# Antibody variants against a Chlamydia single-stranded DNA-binding protein

The target was the SSB domain of the single-stranded DNA-binding protein from Chlamydia muridarum.

Target sequence: MLFGYLVGFLAADPEERMTSGGKRVVVLRLGVKSRVGSKDETVWCRCNIWNNRYDKMIPYLKKGSSVIVAGELSVESYMGRDGSPQASISVSVDTLKFNS

Starting antibody Fv, with heavy (HC) and light (LC) chains each numbered sequentially: VH: EVQLVESGGGLVQPGGSLRLSCAASGFTLGNYDINWVRQAPGKGLEWVGEILERKLGGTTHYAESVKGRFTISRDDSKNSLYLQMNSLKTEDTAVYYCARDEYTSVGGREFLLGFDPWGQGTTVTVSS VL: DIVMTQTPLSLSVTPGQPASISCKSSQSLDISSGRKKLNWVLQKPGQSPQRLIYEASNRSSGVPDRFSGSGSGTDFTLKISRVEAEDVGVYYCMQVLSEVTFGQGTKLEIK

Co-folded model of the target and the binder:
């Protein structure tokens, strides 16, 4: 299991959806500052919240909100529009907190 | 020309296994939630399970009647998904459809609009 | 699971005459946004199902005006103002509020 603790800011307001199986997911688009290599970069993560534990917190999350996210990580590669290889990080969220 | 085409149906004995395929054309399968729905002979429609789009980790969920026996998977390189059916029972006899979810987005929320398109179906018969 | 109950289960209609199908759910299909999580699906003879109406009253692309849906809460109705020969098939109501479930189906036949 690859587990991580991420601190960052929301790139957009939270998105909510229901599935045909009757499951609710809330999706956060998280920007994480990273100094991997010699430069500061933003790593974009998609954080999926499958439980209802944070339902009362979610209405207070907006674009620009600073949060701490912890959970199981997965990494997926894809080809960008310019043909360059790209990576995306997804998190199945266990813990969500304001970073204030 | 968005299409889903099922295959792999056939006759199988109780306790047996069978794998169904669903091939997509005209769209990228991994960008959508896809469902299996079945219809027993002369009966109505029953939701069987779902596999969520790649961005949600390809998460799967199942109807209670098939949980633990059926497994949905996706092969992005073939733009296809599969329904692995194990420990088959006579009550699993049905035409099996794959169907694509449609959603609309309003105010940061996505609302399910049901299935469009449906495949043509493949027949599974479980009998001695 | 949300139980969906259709009436009638079968109807036979003279071409040009109206038809009406009722669907009742075991719990309200209304959500706080005002949306109604009820669809109608048609399965024509020898064909796969196809979506007819979504969110109680919106026609899918290519569905004729003679089809109309209405209702709220637990009670929903599909009406066909003038039945045509191409309308034969089995009509299902379908809820998309929770784990998808369908009504038993209503078979429409032409006299």
């Amino acid at each position: 299991m690859l587990f991580g603790y991420l601190v960052g800011f929301l790139a957009a307001d939270p998105e909510e959806r229901m599935t045909s199986g009757g499951k609710r997911v809330v999706v956060l688009r998280l920007g994480v500052k990273s100094r991997v290599g010699s430069k500061d970069e933003t790593v974009w993560c998609r954080c999926n919240i499958w439980n209802n534990r944070y339902d009362k917190m979610i209405p207070y999350l907006k674009k620009g909100s600073s949060v701490i996210v912890a959970g199981e990580l997965s990494v997926e590669s894809y080809m960008g529009r310019d043909g360059s290889p790209q990576a995306s990080i997804s998190v199945s969220v266990d813990t969500l907190k304001f970073n204030s | 020309e968005v299409q889903l085409v099922e295959s792999g149906g056939g006759l199988v004995q109780p306790g047996g296994s069978l794998r169904l395929s669903c091939a997509a054309s005209g769209f990228t399968l991994g960008n959508y939630d896809i469902n299996w729905v079945r219809q027993a002979p002369g009966k109505g429609l029953e939701w069987v399970g779902e596999i969520l789009e790649r961005k949600l980790g390809g998460t799967t969920h199942y109807a209670e009647s098939v949980k633990g026996r059926f497994t949905i998977s996706r092969d992005d390189s073939k733009n296809s998904l599969y329904l692995q059916m194990n420990s088959l029972k006579t009550e699993d006899t049905a035409v099996y459809y794959c169907a694509r979810d449609e959603y609309t987005s309003v105010g940061g929320r996505e609302f399910l609009l049901g299935f469009d398109p449906w495949g043509q179906g493949t027949t599974v018969t479980v009998s001695s | 699971d949300i139980v969906m109950t259709q009436t009638p289960l079968s109807l036979s209609v003279t071409p040009g005459q109206p038809a009406s199908i009722s669907c009742k759910s075991s719990q309200s299909l209304d959500i706080s946004s005002g949306r109604k999580k009820l669809n109608w699906v048609l399965q024509k003879p020898g064909q796969s199902p196809q979506r007819l109406i979504y969110e109680a009253s919106n026609r899918s692309s290519g569905v004729p005006d003679r089809f109309s849906g209405s209702g709220s809460g637990t009670d929903f109705t599909l009406k066909i103002s003038r039945v045509e020969a191409e309308d034969v098939g089995v009509y299902y109501c379908m809820q998309v509020l929770s784990e998808v479930t369908f009504g038993q189906g209503t078979k429409l036949e032409i006299k």

All structures and binding outcomes here were computed predictions, and none was measured.

## HC glutamate 53 to aspartate and HC glycine 108 to threonine

This mutant ranked about level with the starting design, which remained the incumbent. In CDR-H2, the shorter HC Asp53 preserved the salt bridge to target Arg17. In CDR-H3, HC Thr108 kept glycine's backbone hydrogen bond to target Glu16, a bond that required no side chain.

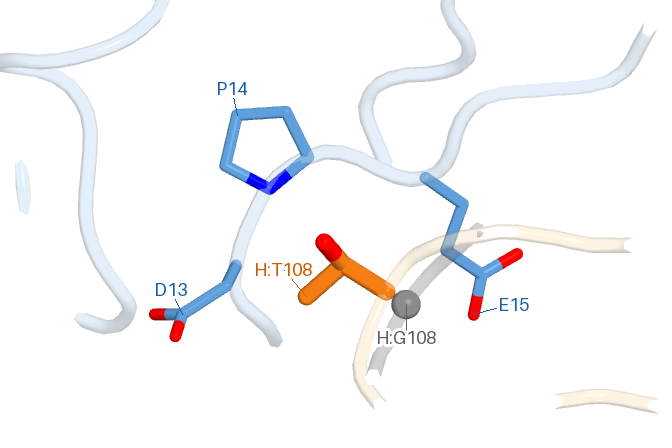
HC glycine 108 to threonine, with the old residue gray, the new one orange and target Asp13, Pro14 and Glu15 blue. Each close-up shows one of several predicted models, with close polar atoms joined by dashes; some don't hold up in repeat predictions, and the text doesn't count them.

## LC valine 100 to leucine

The ranking hardly moved with this CDR-L3 swap. Like valine, leucine rested against target Ser20 and shared a backbone hydrogen bond with it. HC Phe115 lost contact with that serine, suggesting that the extra bulk merely redistributed the packing.

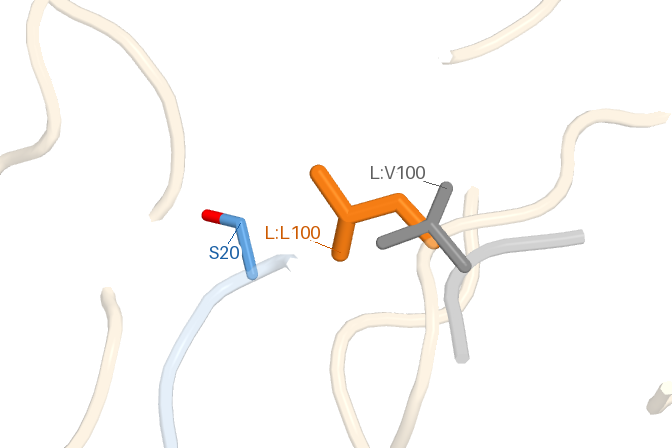
LC valine 100 to leucine, beside target Ser20.

## HC arginine 109 to histidine and LC valine 100 to leucine

Together these swaps ranked about the same as the incumbent. LC Leu100 behaved as before. HC His109 in CDR-H3 still lay against target Glu16 but lacked arginine's salt bridge, so that charge pair appeared dispensable.

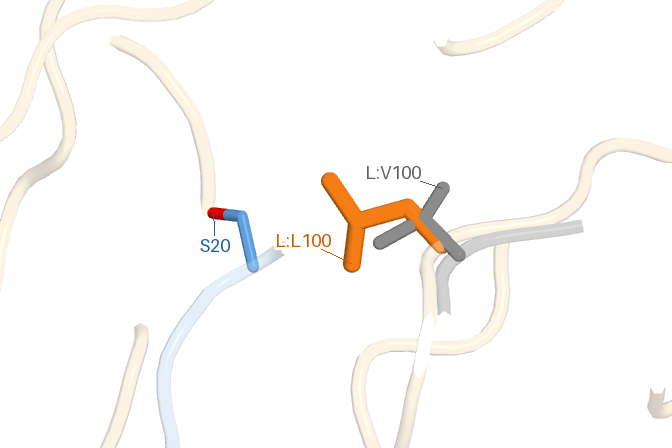
LC valine 100 to leucine in the double mutant, with target Ser20.

## HC glycine 108 to asparagine, HC glutamate 110 to serine and LC glutamate 99 to glutamine

The triple mutant ranked slightly better and became the incumbent. HC Asn108 and Ser110 both kept their backbone bonds to target Glu16. The serine still touched target Arg17, although glutamate's salt bridge was gone, and LC Gln99 stayed against target Gly21. These contacts did not explain the gain, and no single swap could be credited.

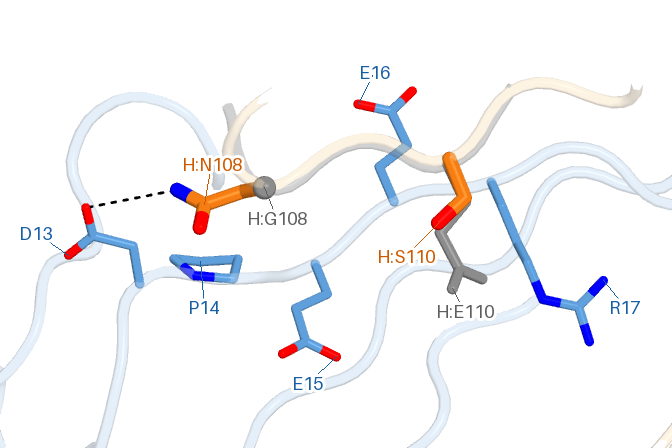
HC glutamate 110 to serine and HC glycine 108 to asparagine, along target Asp13 through Arg17.

## HC lysine 55 to aspartate and HC arginine 109 to lysine

This pair ranked slightly better, and both swaps were carried forward. HC Lys55 in CDR-H2 had placed a positive side chain against target Arg46. Aspartate formed a salt bridge there, plus a hydrogen bond to target Ser88 and another from its backbone to target Asn48. HC Lys109 lost arginine's bridge to target Glu16 and only grazed it. Relief of charge repulsion plausibly helped, though neither swap was tested alone.

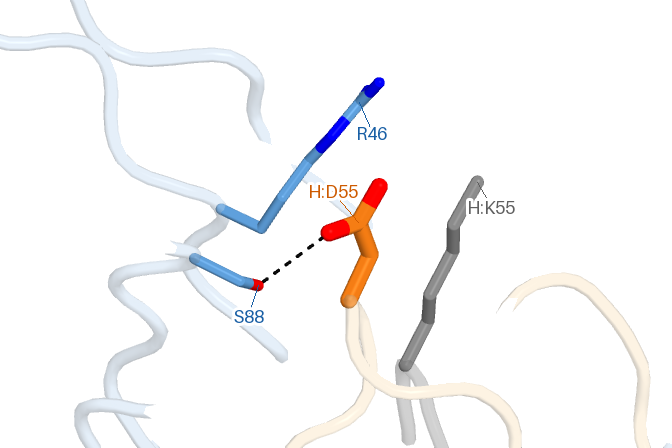
HC lysine 55 to aspartate, near target Arg46 and Ser88.

## HC glycine 57 to asparagine

The mutant ranked on a par with the incumbent and was set aside. This CDR-H2 glycine had only brushed target Asn48, Ser74 and Ser90, whereas asparagine hydrogen-bonded to Ser90. Losses elsewhere may have offset that bond: HC Arg54 left target Tyr78 and Ser88, and HC Asn35 no longer bonded to target Ser20.

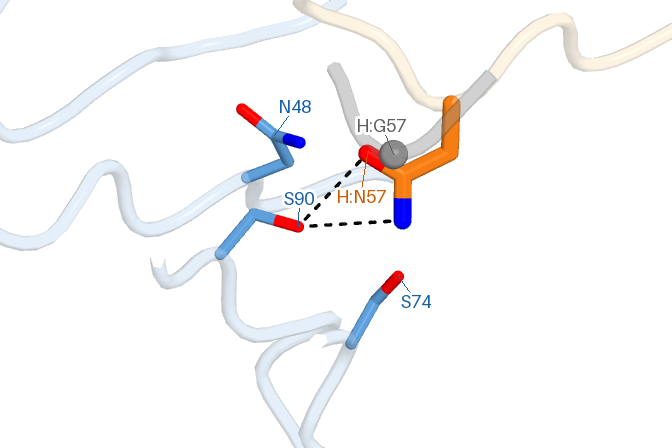
HC glycine 57 to asparagine, with target Asn48, Ser74 and Ser90.

## HC arginine 54 to lysine

This CDR-H2 swap ranked worse. Arginine had lain across target Glu76, Tyr78 and Ser88, while lysine reached only Glu76, forming a salt bridge. Next door, HC Asp55 lost its hydrogen bonds to target Asn48 and Ser88. Positive charge alone seemed insufficient, and arginine's broad, flat guanidinium group probably helped seat the loop.

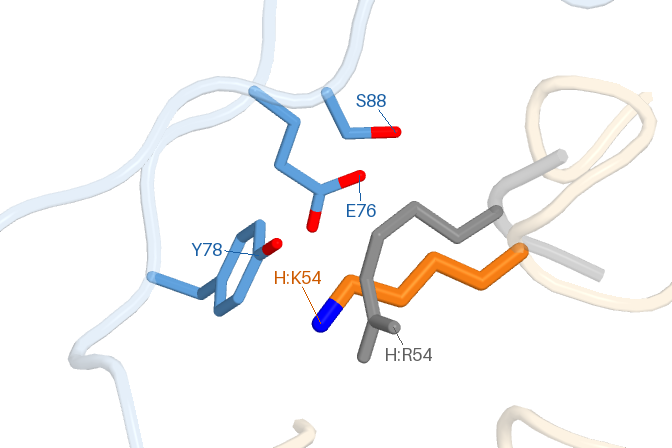
HC arginine 54 to lysine, facing target Glu76, Tyr78 and Ser88.

## HC arginine 54 to lysine and LC glutamine 99 to glutamate

The combination also ranked worse than the incumbent. LC Glu99 touched target Gly21 just as glutamine had. HC Lys54 again missed target Tyr78 and Ser88, and HC Asp55 lost the same bonds, making lysine the likelier cause.

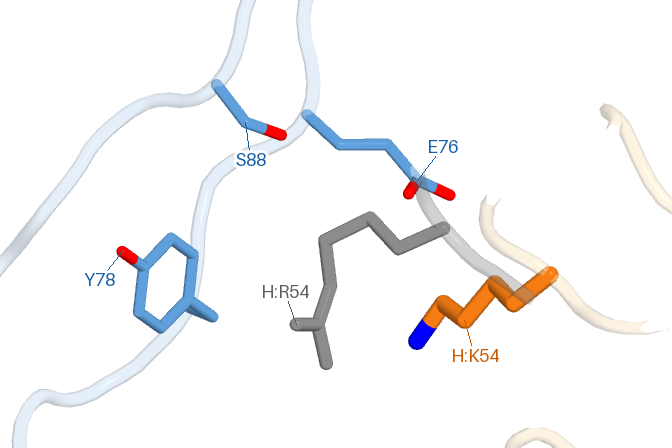
HC arginine 54 to lysine in the double mutant, with target Glu76, Tyr78 and Ser88.

## HC glutamate 53 to aspartate, HC arginine 54 to lysine and HC asparagine 108 to glycine

With these three swaps, the design ranked worse. HC Asp53 retained the bridge to target Arg17, and HC Gly108 the backbone bond to target Glu16. HC Lys54, however, scarcely reached even target Glu76, consistent with the poor showing of lysine alone.

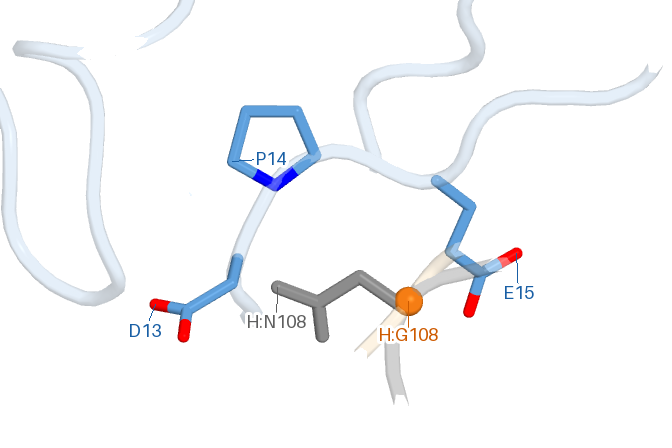
HC asparagine 108 to glycine in the triple mutant, near target Asp13, Pro14 and Glu15.

## HC asparagine 108 to glycine

On its own, this reversion ranked about the same, and the incumbent kept asparagine. The backbone bond to target Glu16 survived removal of the side chain. Asparagine therefore seemed to contribute little, and its absence was unlikely to explain the preceding decline.

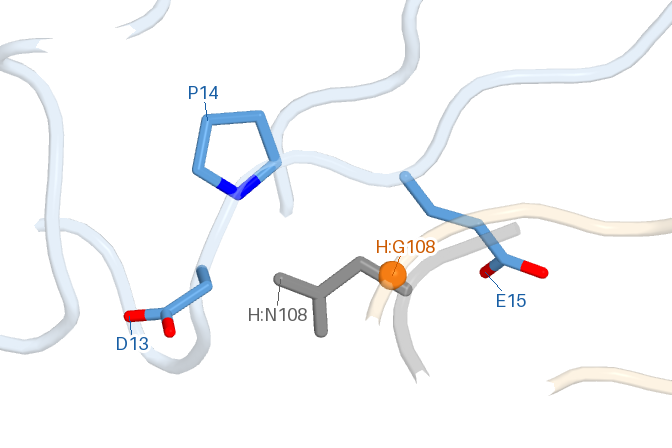
HC asparagine 108 to glycine, beside target Asp13, Pro14 and Glu15.

## HC glycine 57 to tyrosine and HC phenylalanine 115 to serine

This mutant ranked worse. HC Tyr57 pressed against target Glu76 and Ser90 and hydrogen-bonded to Ser88, but HC Arg54 lost its packing with target Glu76 and Tyr78. In CDR-H3, the small HC Ser115 gave up phenylalanine's contact with target Ser20. Crowding at one site, lost packing at the other, or both could have been responsible.

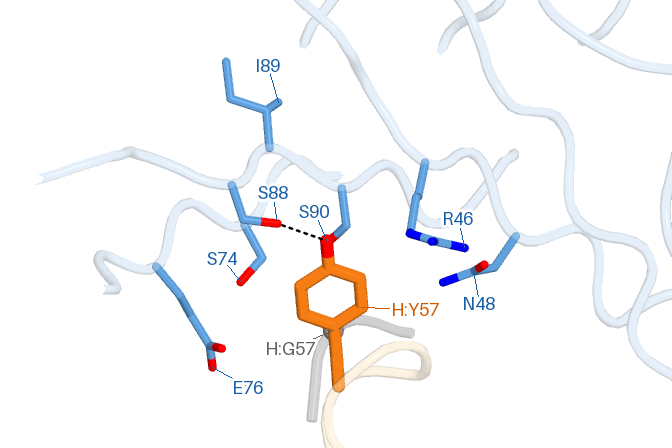
HC glycine 57 to tyrosine, among target residues including Glu76, Ser88 and Ser90.

## HC asparagine 108 to tyrosine and LC serine 98 to aspartate

The pair ranked worse than the incumbent. HC Tyr108 kept the backbone bond and added packing against target Pro14 and Glu16. LC Asp98 in CDR-L3, like serine, only skimmed target Thr19, Ser20 and Gly22. Elsewhere, HC Tyr103 lost hydrogen bonds to target Arg17 and Met18, but the lone glycine reversion had shed those without penalty. The contacts offered no clear explanation.

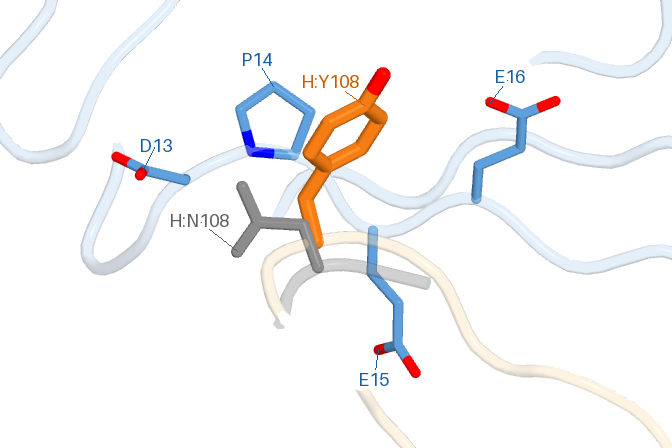
HC asparagine 108 to tyrosine, along target Asp13 through Glu16.

## HC asparagine 108 to tryptophan and HC leucine 112 to tyrosine

These two CDR-H3 swaps ranked worse. HC Trp108 lost the backbone bond to target Glu16 and lay instead against target Ala11, Ala12, Arg29 and Trp44. HC Tyr112 met target Arg17, whereas leucine had covered target Ser20. The salt bridges from HC Glu53 to target Arg17 and from HC Asp55 to target Arg46 also disappeared. The added bulk apparently shifted the pose, though the two swaps' effects could not be separated.

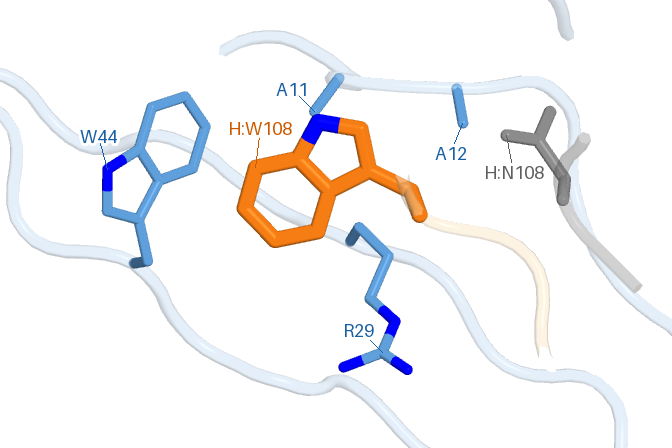
HC asparagine 108 to tryptophan, with the old binder overlaid on the new pose near target Ala11, Ala12, Arg29 and Trp44.

## HC leucine 52 to isoleucine and HC tyrosine 103 to phenylalanine

The ranking was essentially unchanged, so neither swap was kept. HC Ile52 in CDR-H2 preserved the packing against target Thr19 and Trp50. HC Phe103 in CDR-H3 stayed against target Arg17 but, lacking a hydroxyl, lost the hydrogen bonds to that residue and the target Met18 backbone. The ring alone appeared adequate in this setting.

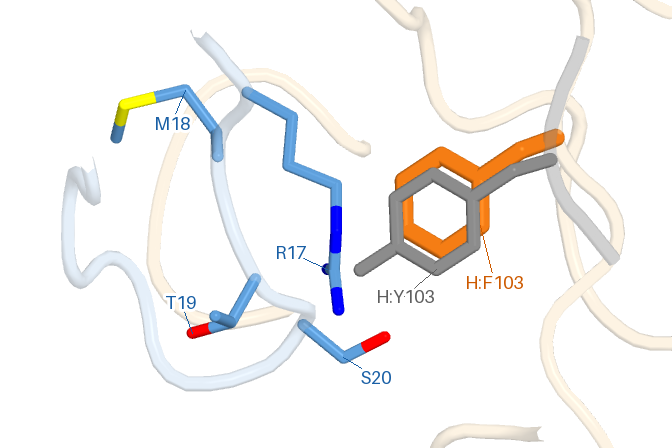
HC tyrosine 103 to phenylalanine, beside target Arg17 through Ser20.

## HC asparagine 108 to arginine

Arginine ranked about even with asparagine, and the incumbent stood. It kept the backbone bond to target Glu16, added packing against target Asp13 and Glu15, and formed a salt bridge with the latter. Surface charge pairs often yield little because both partners must give up water, which may have applied here.

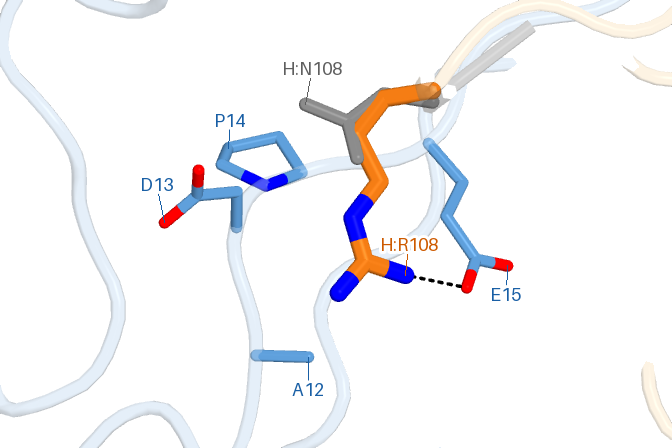
HC asparagine 108 to arginine, along target Ala12 through Glu15.

## LC serine 98 to threonine

This swap made no appreciable difference to the ranking and was not retained. Both residues sat at the fringe of target Thr19, Ser20 and Gly22, where threonine's extra methyl group found no new contact.

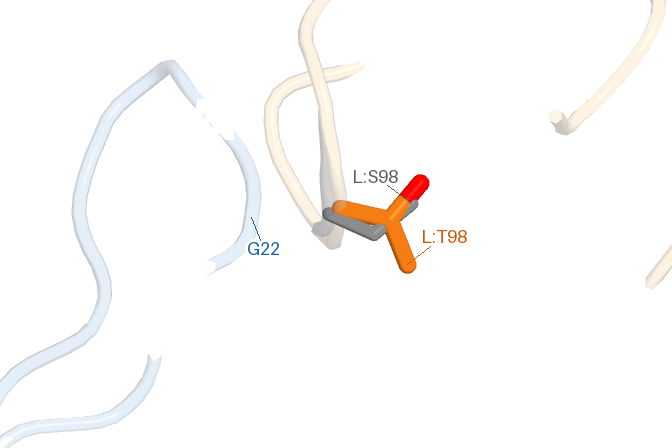
LC serine 98 to threonine, near target Gly22.

## HC aspartate 55 to glycine

The glycine mutant ranked better and became the incumbent. It surrendered aspartate's salt bridge to target Arg46 and hydrogen bond to target Ser88, but kept the backbone bond to target Asn48. HC Glu53 now bridged to target Arg46 as well as Arg17. Glycine's small size and backbone freedom may have let the loop settle more comfortably than lysine or aspartate had allowed, while a neighbor supplied the negative charge.

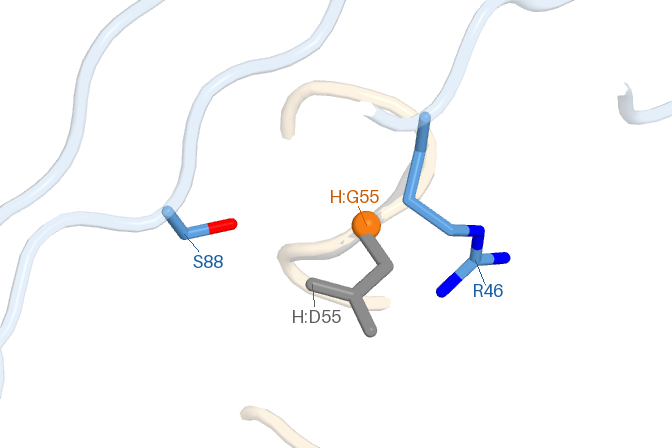
HC aspartate 55 to glycine, with target Arg46 and Ser88.

## HC arginine 54 to tyrosine, LC glutamine 99 to serine and LC valine 100 to leucine

Against the new incumbent, this mutant ranked worse. HC Tyr54 covered target Glu76, Tyr78 and Ser88 as arginine had, but without a positive charge. LC Ser99 exchanged packing against target Gly21 for a hydrogen bond to its backbone. LC Leu100 kept valine's contacts with target Ser20, although HC Asn35 lost its bond there. The missing charge near target Glu76 was a plausible cause, but was not isolated.

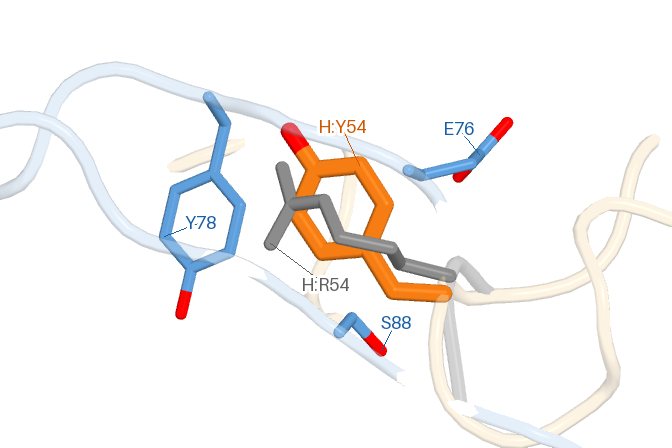
HC arginine 54 to tyrosine, facing target Glu76, Tyr78 and Ser88.

## The final design and what the target favored

The best design was the incumbent produced by HC aspartate 55 to glycine, and it ranked far better than the start. It differed from the start by carrying HC Gly55, Asn108, Lys109 and Ser110, together with LC Gln99.

Final sequence: VH: EVQLVESGGGLVQPGGSLRLSCAASGFTLGNYDINWVRQAPGKGLEWVGEILERGLGGTTHYAESVKGRFTISRDDSKNSLYLQMNSLKTEDTAVYYCARDEYTSVGNKSFLLGFDPWGQGTTVTVSS VL: DIVMTQTPLSLSVTPGQPASISCKSSQSLDISSGRKKLNWVLQKPGQSPQRLIYEASNRSSGVPDRFSGSGSGTDFTLKISRVEAEDVGVYYCMQVLSQVTFGQGTKLEIK

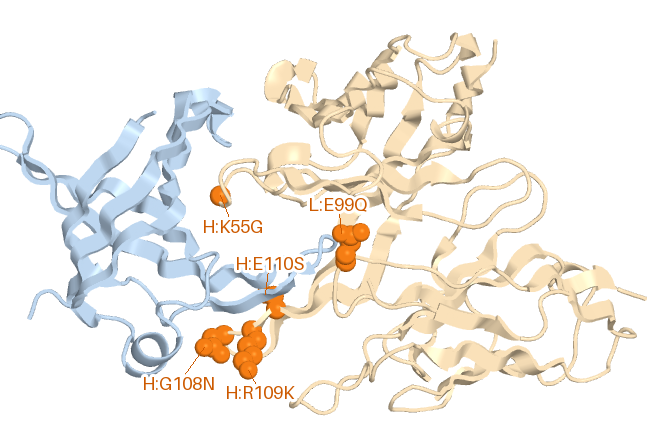
The final complex, with the target pale blue, the binder pale orange and side chains that differ from the start as orange spheres.

The predicted interface centered on target Glu16 through Gly21. HC Trp47, Leu112 and Phe115 and LC Val100 surrounded target Ser20 with hydrophobic side chains, while HC Asn35, Glu50 and Asp101 supplied hydrogen bonds. Target Arg17 met two acids, HC Asp33 and Glu53, and an aromatic ring at HC 103. HC Leu52, Leu56 and His61 covered target Trp50. Many of these positions were never varied, so their importance was inferred from contacts alone.

The predictions most clearly favored arginine at HC 54, combining breadth and positive charge over target Glu76, Tyr78 and Ser88, and glycine at HC 55, with an acid nearby for target Arg46. They also favored keeping the backbone pairing of HC 108 and 110 with target Glu16, for which glycine, asparagine and arginine served about equally at HC 108. They argued against lysine at HC 54 and, less firmly because those swaps came in combinations, against bulky aromatics at HC 54, 57, 108 or 112, serine at HC 115 and aspartate at LC 98.